Student: Which surface does the binder cover? The target is a cupin type-2 domain-containing protein from Massarineae, and the binder is a 77-residue minibinder.

Target sequence: MSMVAQPIVLSARDIQNMPEEGFLDGSTGGNVTWKTLLSSSRTSSDTLTSGLARCAAKGGQLKCHRHAHAEIYHVVQGHGTVTIDGKQQEVGKGDVVFIPGNSEHGIRNDHQEEDLVWLYVFAADKFEDVVYRFSEDATKAKL

Starting binder: ESIMKRILLKVAEENAGDPEAAKKKLKEILRSMHSREARELVSKIASAASLEEKEKYVDLLFEKFPKYFEAQDEALQ

This is the structural model for those sequences.
């Protein structure tokens, strides 16, 4: 059985009051945090999963990784560099990045004082369906 | 039965007397998980007083993140 999707509006105040999340081990993936905005495990939505990610100034980053789902970034604050399949490109406020499924990618904050903030969208019903595989861990699976 | 489930229960039991150590080790094993619910369940696994309760929370973790654990077990084979 599927949950019935409904229209949703999240106010900026609701988003501001959301707690930040991260990977379970704080050293994993770099210095990135996020707020999950839409995910069918938490909201009456489907098809798309979205959140607001942040990398702090002075070296914040999401290290190179891949996942099966295609993804969009829309930069809402700051400046940074995206890497997609080894090719780097500078991005800033207003820019949109499309990342094909399974493409290796990462993003870093190049700024010393301003946070890099972007909206992400996955073509997935819920965030829990997106399995991250970090490039630094690909040959060292621990278990 | 899942290889990951055996690993998680073994680690939780080996550290049953030190919930903070258990939690740290479980987080290191599950390092690429990324949901608040996963963090909460890992804490419950680490703090559970009995093996039965630890297994209950591990089963719930598998139920909520089936694609993650399917991928992890596949990588171990």
């Amino acid at each position: 059985m599927s949950m019935v999707a409904q229209p949703i509006v999240l106010s900026a105040r609701d988003i501001q009051n959301m707690p930040e999340e991260g990977f379970l081990d704080g050293s994993t993936g770099g210095n990135v945090t996020w707020k999950t905005l839409l995910s069918s495990s938490r909201t009456s939505s489907d098809t798309l999963t979205s959140g607001l990610a942040r990398c702090a100034a002075k070296g914040g980053q999401l290290k190179c990784h891949r996942h099966a789902h295609a993804e969009i970034y829309h930069v809402v604050q700051g400046h940074g560099t995206v890497t997609i399949d080894g090719k780097q490109q500078e991005v800033g406020k207003g820019d949109v990045v499309f990342i094909p499924g399974n493409s290796e990618h990462g993003i870093r904050n190049d700024h010393q004082e301003e946070d890099l903030v972007w909206l992400y969208v996955f073509a997935a019903d819920k965030f829990e369906d997106v399995v991250y595989r970090f490039s630094e861990d690909a040959t060292k699976a621990k278990l | 039965e899942s290889i990951m489930k055996r690993i998680l229960l073994k680690v939780a039991e080996e550290n049953a007397g030190d919930p903070e150590a258990a939690k740290k080790k479980l987080k290191e094993i599950l390092r690429s998980m990324h949901s608040r619910e996963a963090r909460e369940l890992v804490s419950k696994i680490a703090s559970a007083a009995s093996l039965e309760e630890k297994e209950k929370y591990v089963d719930l973790l598998f139920e909520k993140f089936p694609k993650y654990f399917e991928a992890q077990d596949e990588a171990l084979q």

Tutor: Mostly loops and short helices, around target residues 19 to 28 and 127 to 143, with Trp34 and Arg42 alongside. Hydrophobic side chains such as Phe23, Leu24 and Tyr132 lie among acidic ones. Every structure and binding outcome here comes from computation, not measurement.

Student: What does arginine 36 to phenylalanine do, in the binder's third helix?

Tutor: Predicted affinity is about the same. Arg36 lies near the target's Arg42, a like charge, whereas the phenyl ring rests against target Pro19 and Glu21. Removing a possible repulsion and adding contact brings no clear benefit, so the starting sequence remains the working design.

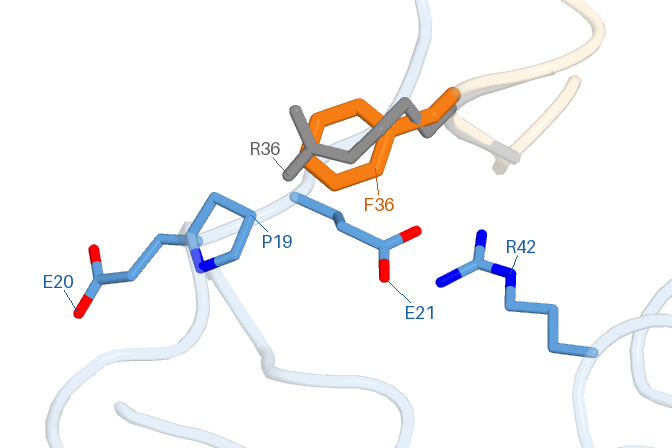
Arginine 36 to phenylalanine, with the old side chain gray, the new one orange, and target Pro19, Glu20, Glu21 and Arg42 blue. Throughout, dashed lines are the polar contacts of just the one model drawn; a bond that most other predictions lack is treated as absent in the text.

Student: And arginine 39 to asparagine, lysine 67 to methionine and tyrosine 68 to valine together?

Tutor: This candidate is inferior by the score. Asn39 still meets target Leu24 but lacks the arginine's hydrogen bonds to the Gly22 and Phe23 backbone. In the fifth helix, Met67 stays against target Asp129 without a complementary charge, and Val68 offers Val131 a smaller side chain. Binder Arg36 gains a salt bridge to Glu21, evidently too little to compensate. No single substitution can be blamed.

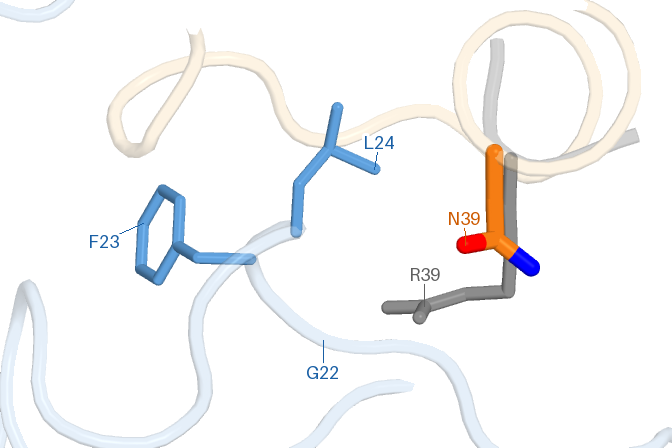
Arginine 39 to asparagine, beside target Gly22, Phe23 and Leu24.

Student: How about glutamate 28 to arginine, in the second helix?

Tutor: The score shows no real change. Either side chain only grazes target Asp25, probably too lightly for the charge reversal to matter. Glu28 stays.

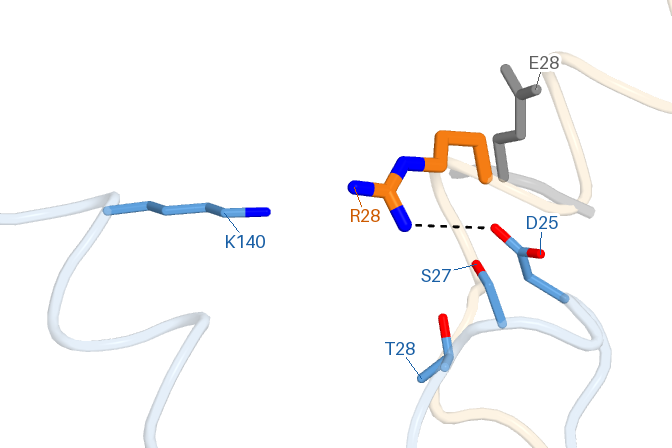
Glutamate 28 to arginine, with target Asp25, Ser27, Thr28 and Lys140.

Student: What about arginine 31 to glycine, in the loop after that helix?

Tutor: Predicted affinity is higher, and Gly31 enters the working design. Arg31 lies against target Asp25 and Thr28, hydrogen-bonds to Thr28 and forms a salt bridge with Asp137. Glycine gives these up and instead bonds backbone to backbone with Leu24 and Asp25. Its conformational freedom plausibly lets the loop settle against the target's main chain.

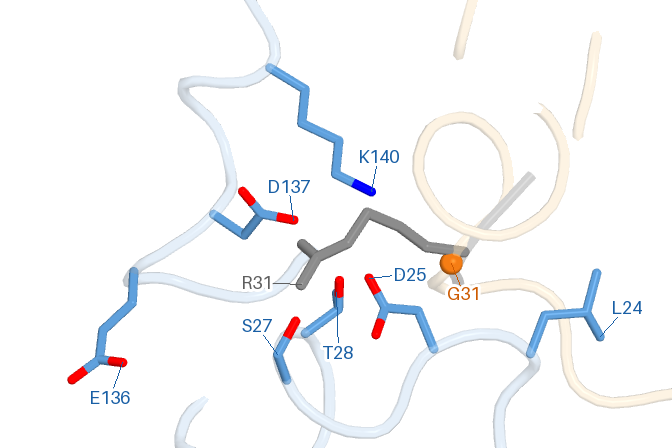
Arginine 31 to glycine, with target residues including Leu24, Asp25, Thr28 and Asp137.

Student: With Gly31 in place, what does arginine 36 to phenylalanine do?

Tutor: Again, predicted affinity hardly moves. Arg36 now leans on target Glu21, still near Arg42, while the ring spreads across Pro19, Glu20 and Glu21. The broader contact gives no clear advantage, and the arginine stays.

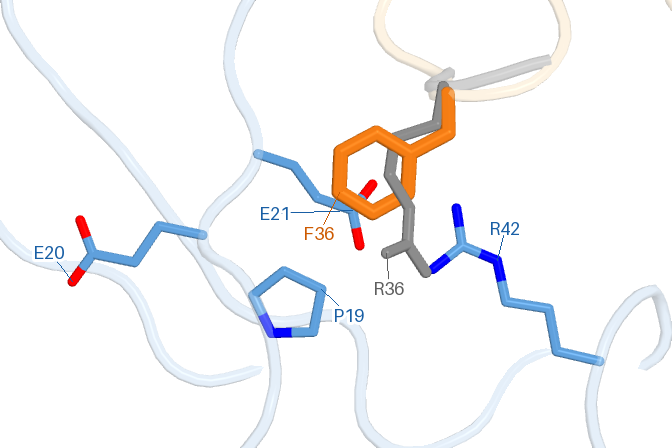
Arginine 36 to phenylalanine, next to target Pro19, Glu20, Glu21 and Arg42.

Student: Suppose we combine isoleucine 7 to arginine, glycine 31 to phenylalanine and histidine 34 to methionine?

Tutor: Predicted affinity is far lower, and no reliable bound arrangement emerges. In the working design, Ile7 in the first helix meets target Leu143, and Gly31 pairs with the target backbone. His34, in the same binder loop, nestles among target Phe23, Trp34, Phe127 and Tyr132 and hydrogen-bonds to the Val130 backbone. Disturbing any of these could be responsible.

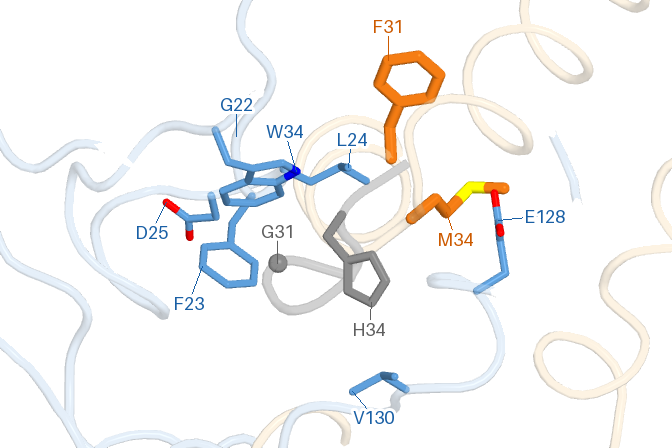
Histidine 34 to methionine and glycine 31 to phenylalanine, overlaid on the working design's pose near target Phe23, Leu24, Asp25, Trp34 and Val130.

Student: And arginine 36 to tryptophan?

Tutor: It is about level by the score. The indole covers target Pro19 and Glu21 and removes the like charge near Arg42, but binder Lys67 loses a salt bridge to Asp129. The working design is unchanged.

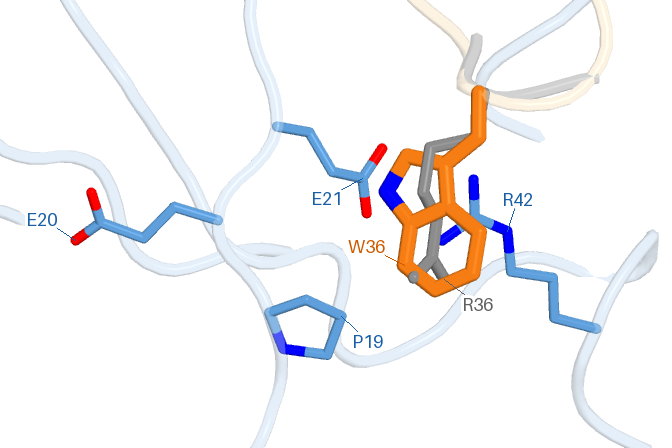
Arginine 36 to tryptophan, beside target Pro19, Glu20, Glu21 and Arg42.

Student: What does histidine 34 to methionine do alone?

Tutor: It makes the candidate far inferior by the score, with no dependable placement on the target. Methionine is hydrophobic, but it offers neither a flat ring for the aromatic pocket nor a side-chain hydrogen bond donor for Val130. The site probably needs that shape, that polarity or both. This substitution could also suffice to explain the earlier combination, though its partners may do harm too.

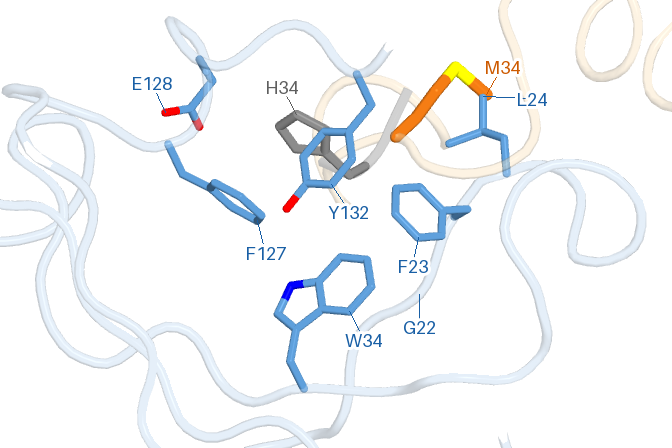
Histidine 34 to methionine, overlaid on the working design's pose among target residues including Phe23, Trp34, Phe127 and Tyr132.

Student: What about isoleucine 29 to phenylalanine, alanine 71 to leucine and leucine 76 to aspartate?

Tutor: Predicted affinity is much lower, and the binding position is uncertain. Ile29, in the second helix, only brushes target Lys140. In the fifth helix, Ala71 skims Val131 and Leu76 has no persistent target partner. Such light contacts don't explain the drop. Added bulk or charge may upset the binder's own packing, but the effects can't be separated.

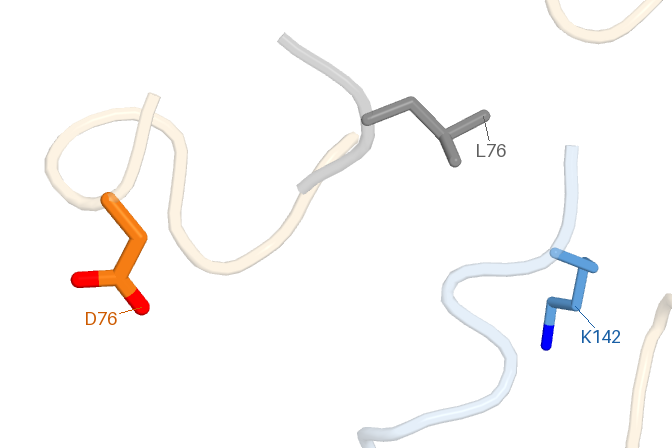
Leucine 76 to aspartate, overlaid on the working design's pose near target Lys142.

Student: And arginine 39 to methionine?

Tutor: By the score, it makes little difference, and Arg39 stays. Methionine keeps the contact with target Leu24 while losing the hydrogen bonds to Gly22 and Phe23. Those bonds therefore look dispensable, at least when a long hydrophobic side chain takes over.

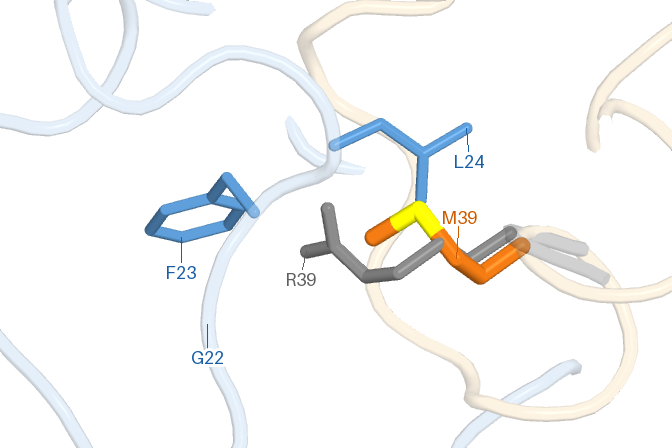
Arginine 39 to methionine, with target Gly22, Phe23 and Leu24.

Student: How do isoleucine 7 to valine, glutamate 28 to glutamine and lysine 67 to histidine fare together?

Tutor: They are far inferior by the score, and the model finds no convincing complex. Beforehand, Ile7 touches target Leu143, Glu28 grazes Asp25, and Lys67 forms a salt bridge with Asp129. Shorter and mostly neutral, histidine would struggle to replace that lysine. Yet the bridge also disappears in the Trp36 candidate without clear cost, so the cause is unresolved.

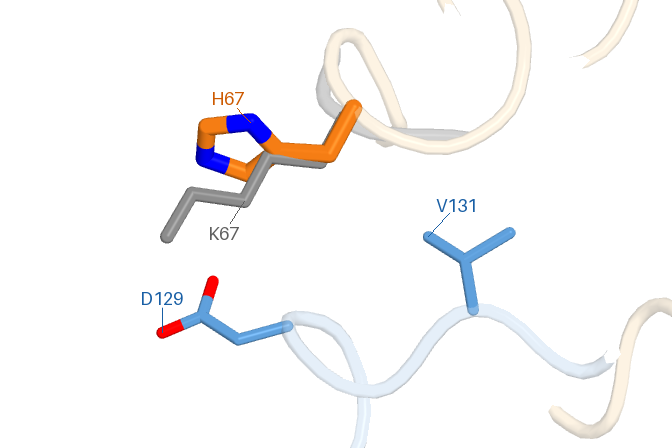
Lysine 67 to histidine, near target Asp129 and Val131.

Student: What happens with isoleucine 29 to glutamine?

Tutor: Predicted affinity is far lower. Losing a faint touch on target Lys140, with no lasting contact in its place, hardly explains that. Isoleucine may instead support the binder's fold just before the binding loop. That would also fit the Phe29 combination, although other substitutions accompany that one.

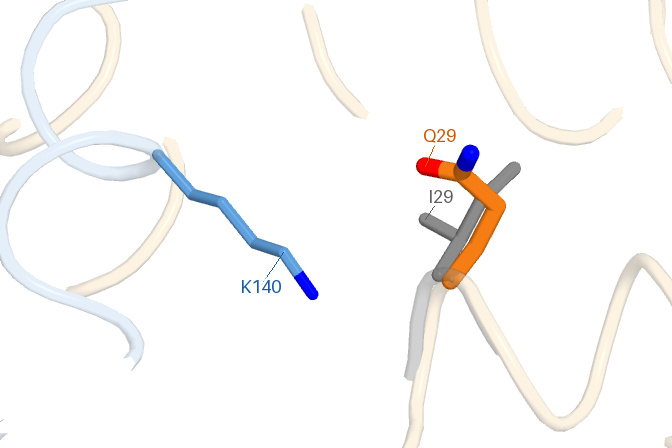
Isoleucine 29 to glutamine, beside target Lys140.

Student: And lysine 27 to leucine, in the same helix?

Tutor: This one is superior by the score, so Leu27 joins Gly31 in the working design. Both side chains rest on target Leu24, but leucine probably suits that hydrophobic partner better, with no charge to keep hydrated. The gain comes even though binder Arg36 leaves Glu21 and Arg39 loses its hydrogen bond to Gly22.

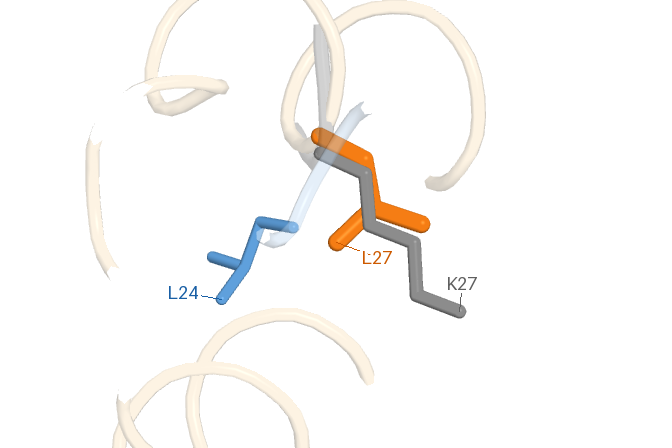
Lysine 27 to leucine, against target Leu24.

Student: What does isoleucine 7 to valine do by itself?

Tutor: Predicted affinity is essentially unchanged. One carbon shorter, valine only just reaches target Leu143, so close packing there seems optional. That makes it a less likely sole cause of its earlier combination's drop, though the background now differs. Ile7 stays.

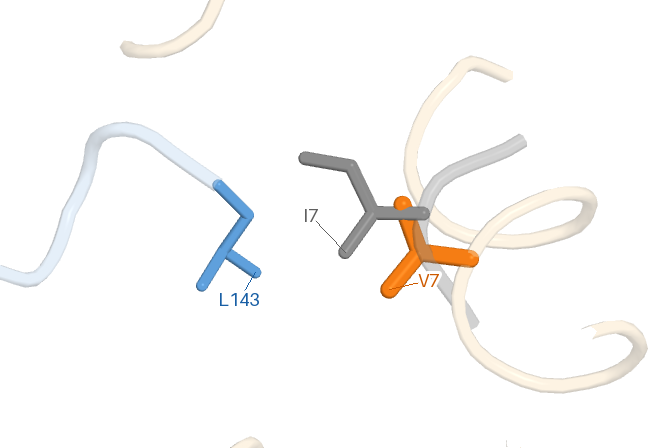
Isoleucine 7 to valine, near target Leu143.

Student: And serine 35 to glycine, arginine 36 to phenylalanine and alanine 75 to glutamate?

Tutor: Together they give higher predicted affinity, and all are carried forward. Ser35, at the loop's end, only skims target Leu24, whereas Gly35 also brushes Glu21, Gly22 and Arg42. Phe36 covers Pro19, Glu20 and Glu21, where Arg36 has no steady partner. In the fifth helix, Glu75 lightly meets target Arg133 and Lys140, opposite charges that alanine doesn't engage. Binder Leu76 also settles on Lys140, although Glu37 comes near the like-charged target Glu128. Glycine may help seat the ring, but Phe36 alone is neutral in earlier backgrounds, and the credit belongs to the group.

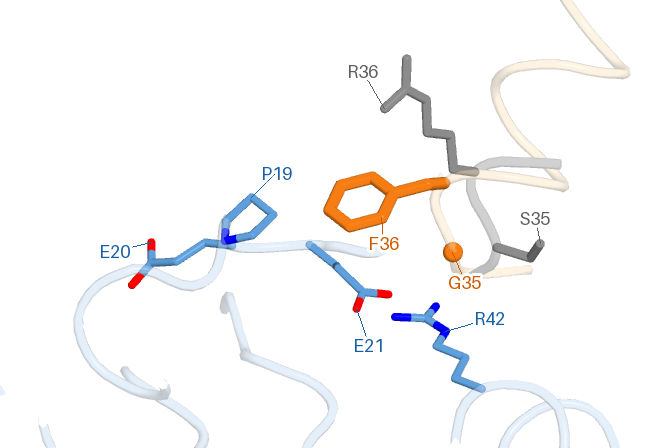
Arginine 36 to phenylalanine and serine 35 to glycine, with target Pro19, Glu20, Glu21 and Arg42.

Student: What about methionine 4 to tyrosine, leucine 27 to valine and serine 32 to proline?

Tutor: The candidate is far inferior by the score. Tyr4, in the first helix, presses on target Leu143, which methionine only grazes. Val27 keeps Leu24 and adds Asp25, and Pro32 meets Phe134 as serine does. Binder Glu75 takes over from Leu76 against Lys140. These contacts don't account for the loss. Proline may constrain the binding loop, and valine is less comfortable in a helix, but neither is tested alone.

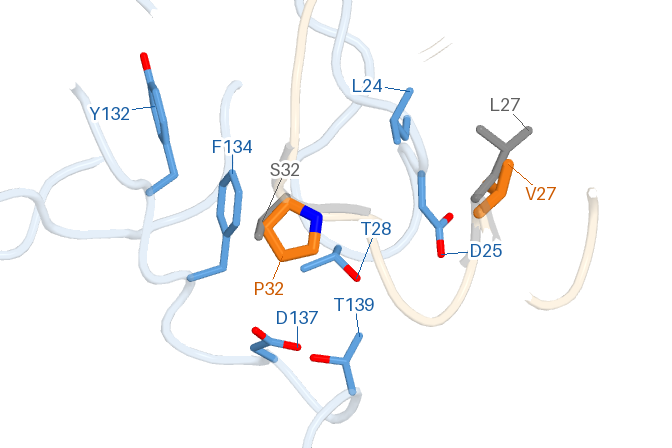
Serine 32 to proline and leucine 27 to valine, with target residues including Leu24, Asp25 and Phe134.

Student: Which design is best overall?

Tutor: The one carrying Leu27, Gly31, Gly35, Phe36 and Glu75. Its predicted affinity is far higher than the starting binder's, and its interface is modelled with confidence.

Final binder: ESIMKRILLKVAEENAGDPEAAKKKLLEILGSMHGFEARELVSKIASAASLEEKEKYVDLLFEKFPKYFEAQDEELQ

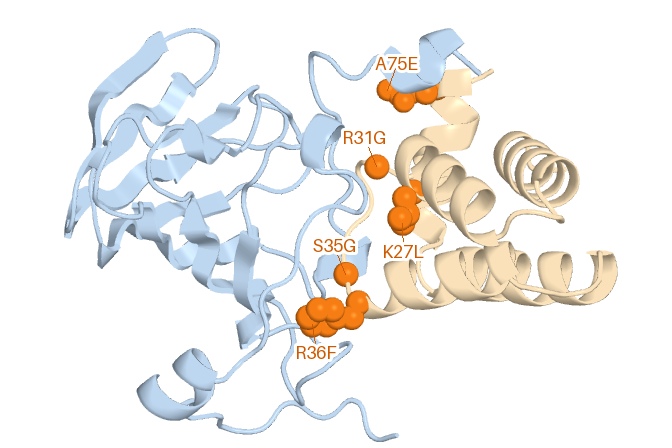
The final complex, with the target pale blue, the binder pale orange, and side chains that differ from the start as orange spheres.

Student: So what does this target want from a binder?

Tutor: The predictions favor a loop that follows the target's backbone, with Gly31 bonding to Leu24 and Asp25, and Met33 to Leu24. They favor His34, a ring that can hydrogen-bond, in the aromatic pocket beside Val130. Target Leu24 suits hydrophobic company, from leucine at binder position 27 and a long side chain, arginine or methionine, at 39. Gly35, Phe36 and Glu75 are favored as a set. Binder Phe65, Lys67 and Tyr68 cover target Glu128, Asp129 and Val131, though their separate contributions are untested.

The predictions argue against methionine at 34 and glutamine at 29, where isoleucine matters despite little target contact. Phenylalanine at 31, proline at 32 and replacements for Lys67 deserve caution, but appear only in combinations. An aromatic ring at 36 or a charge reversal at 28 is not expected to improve affinity by itself.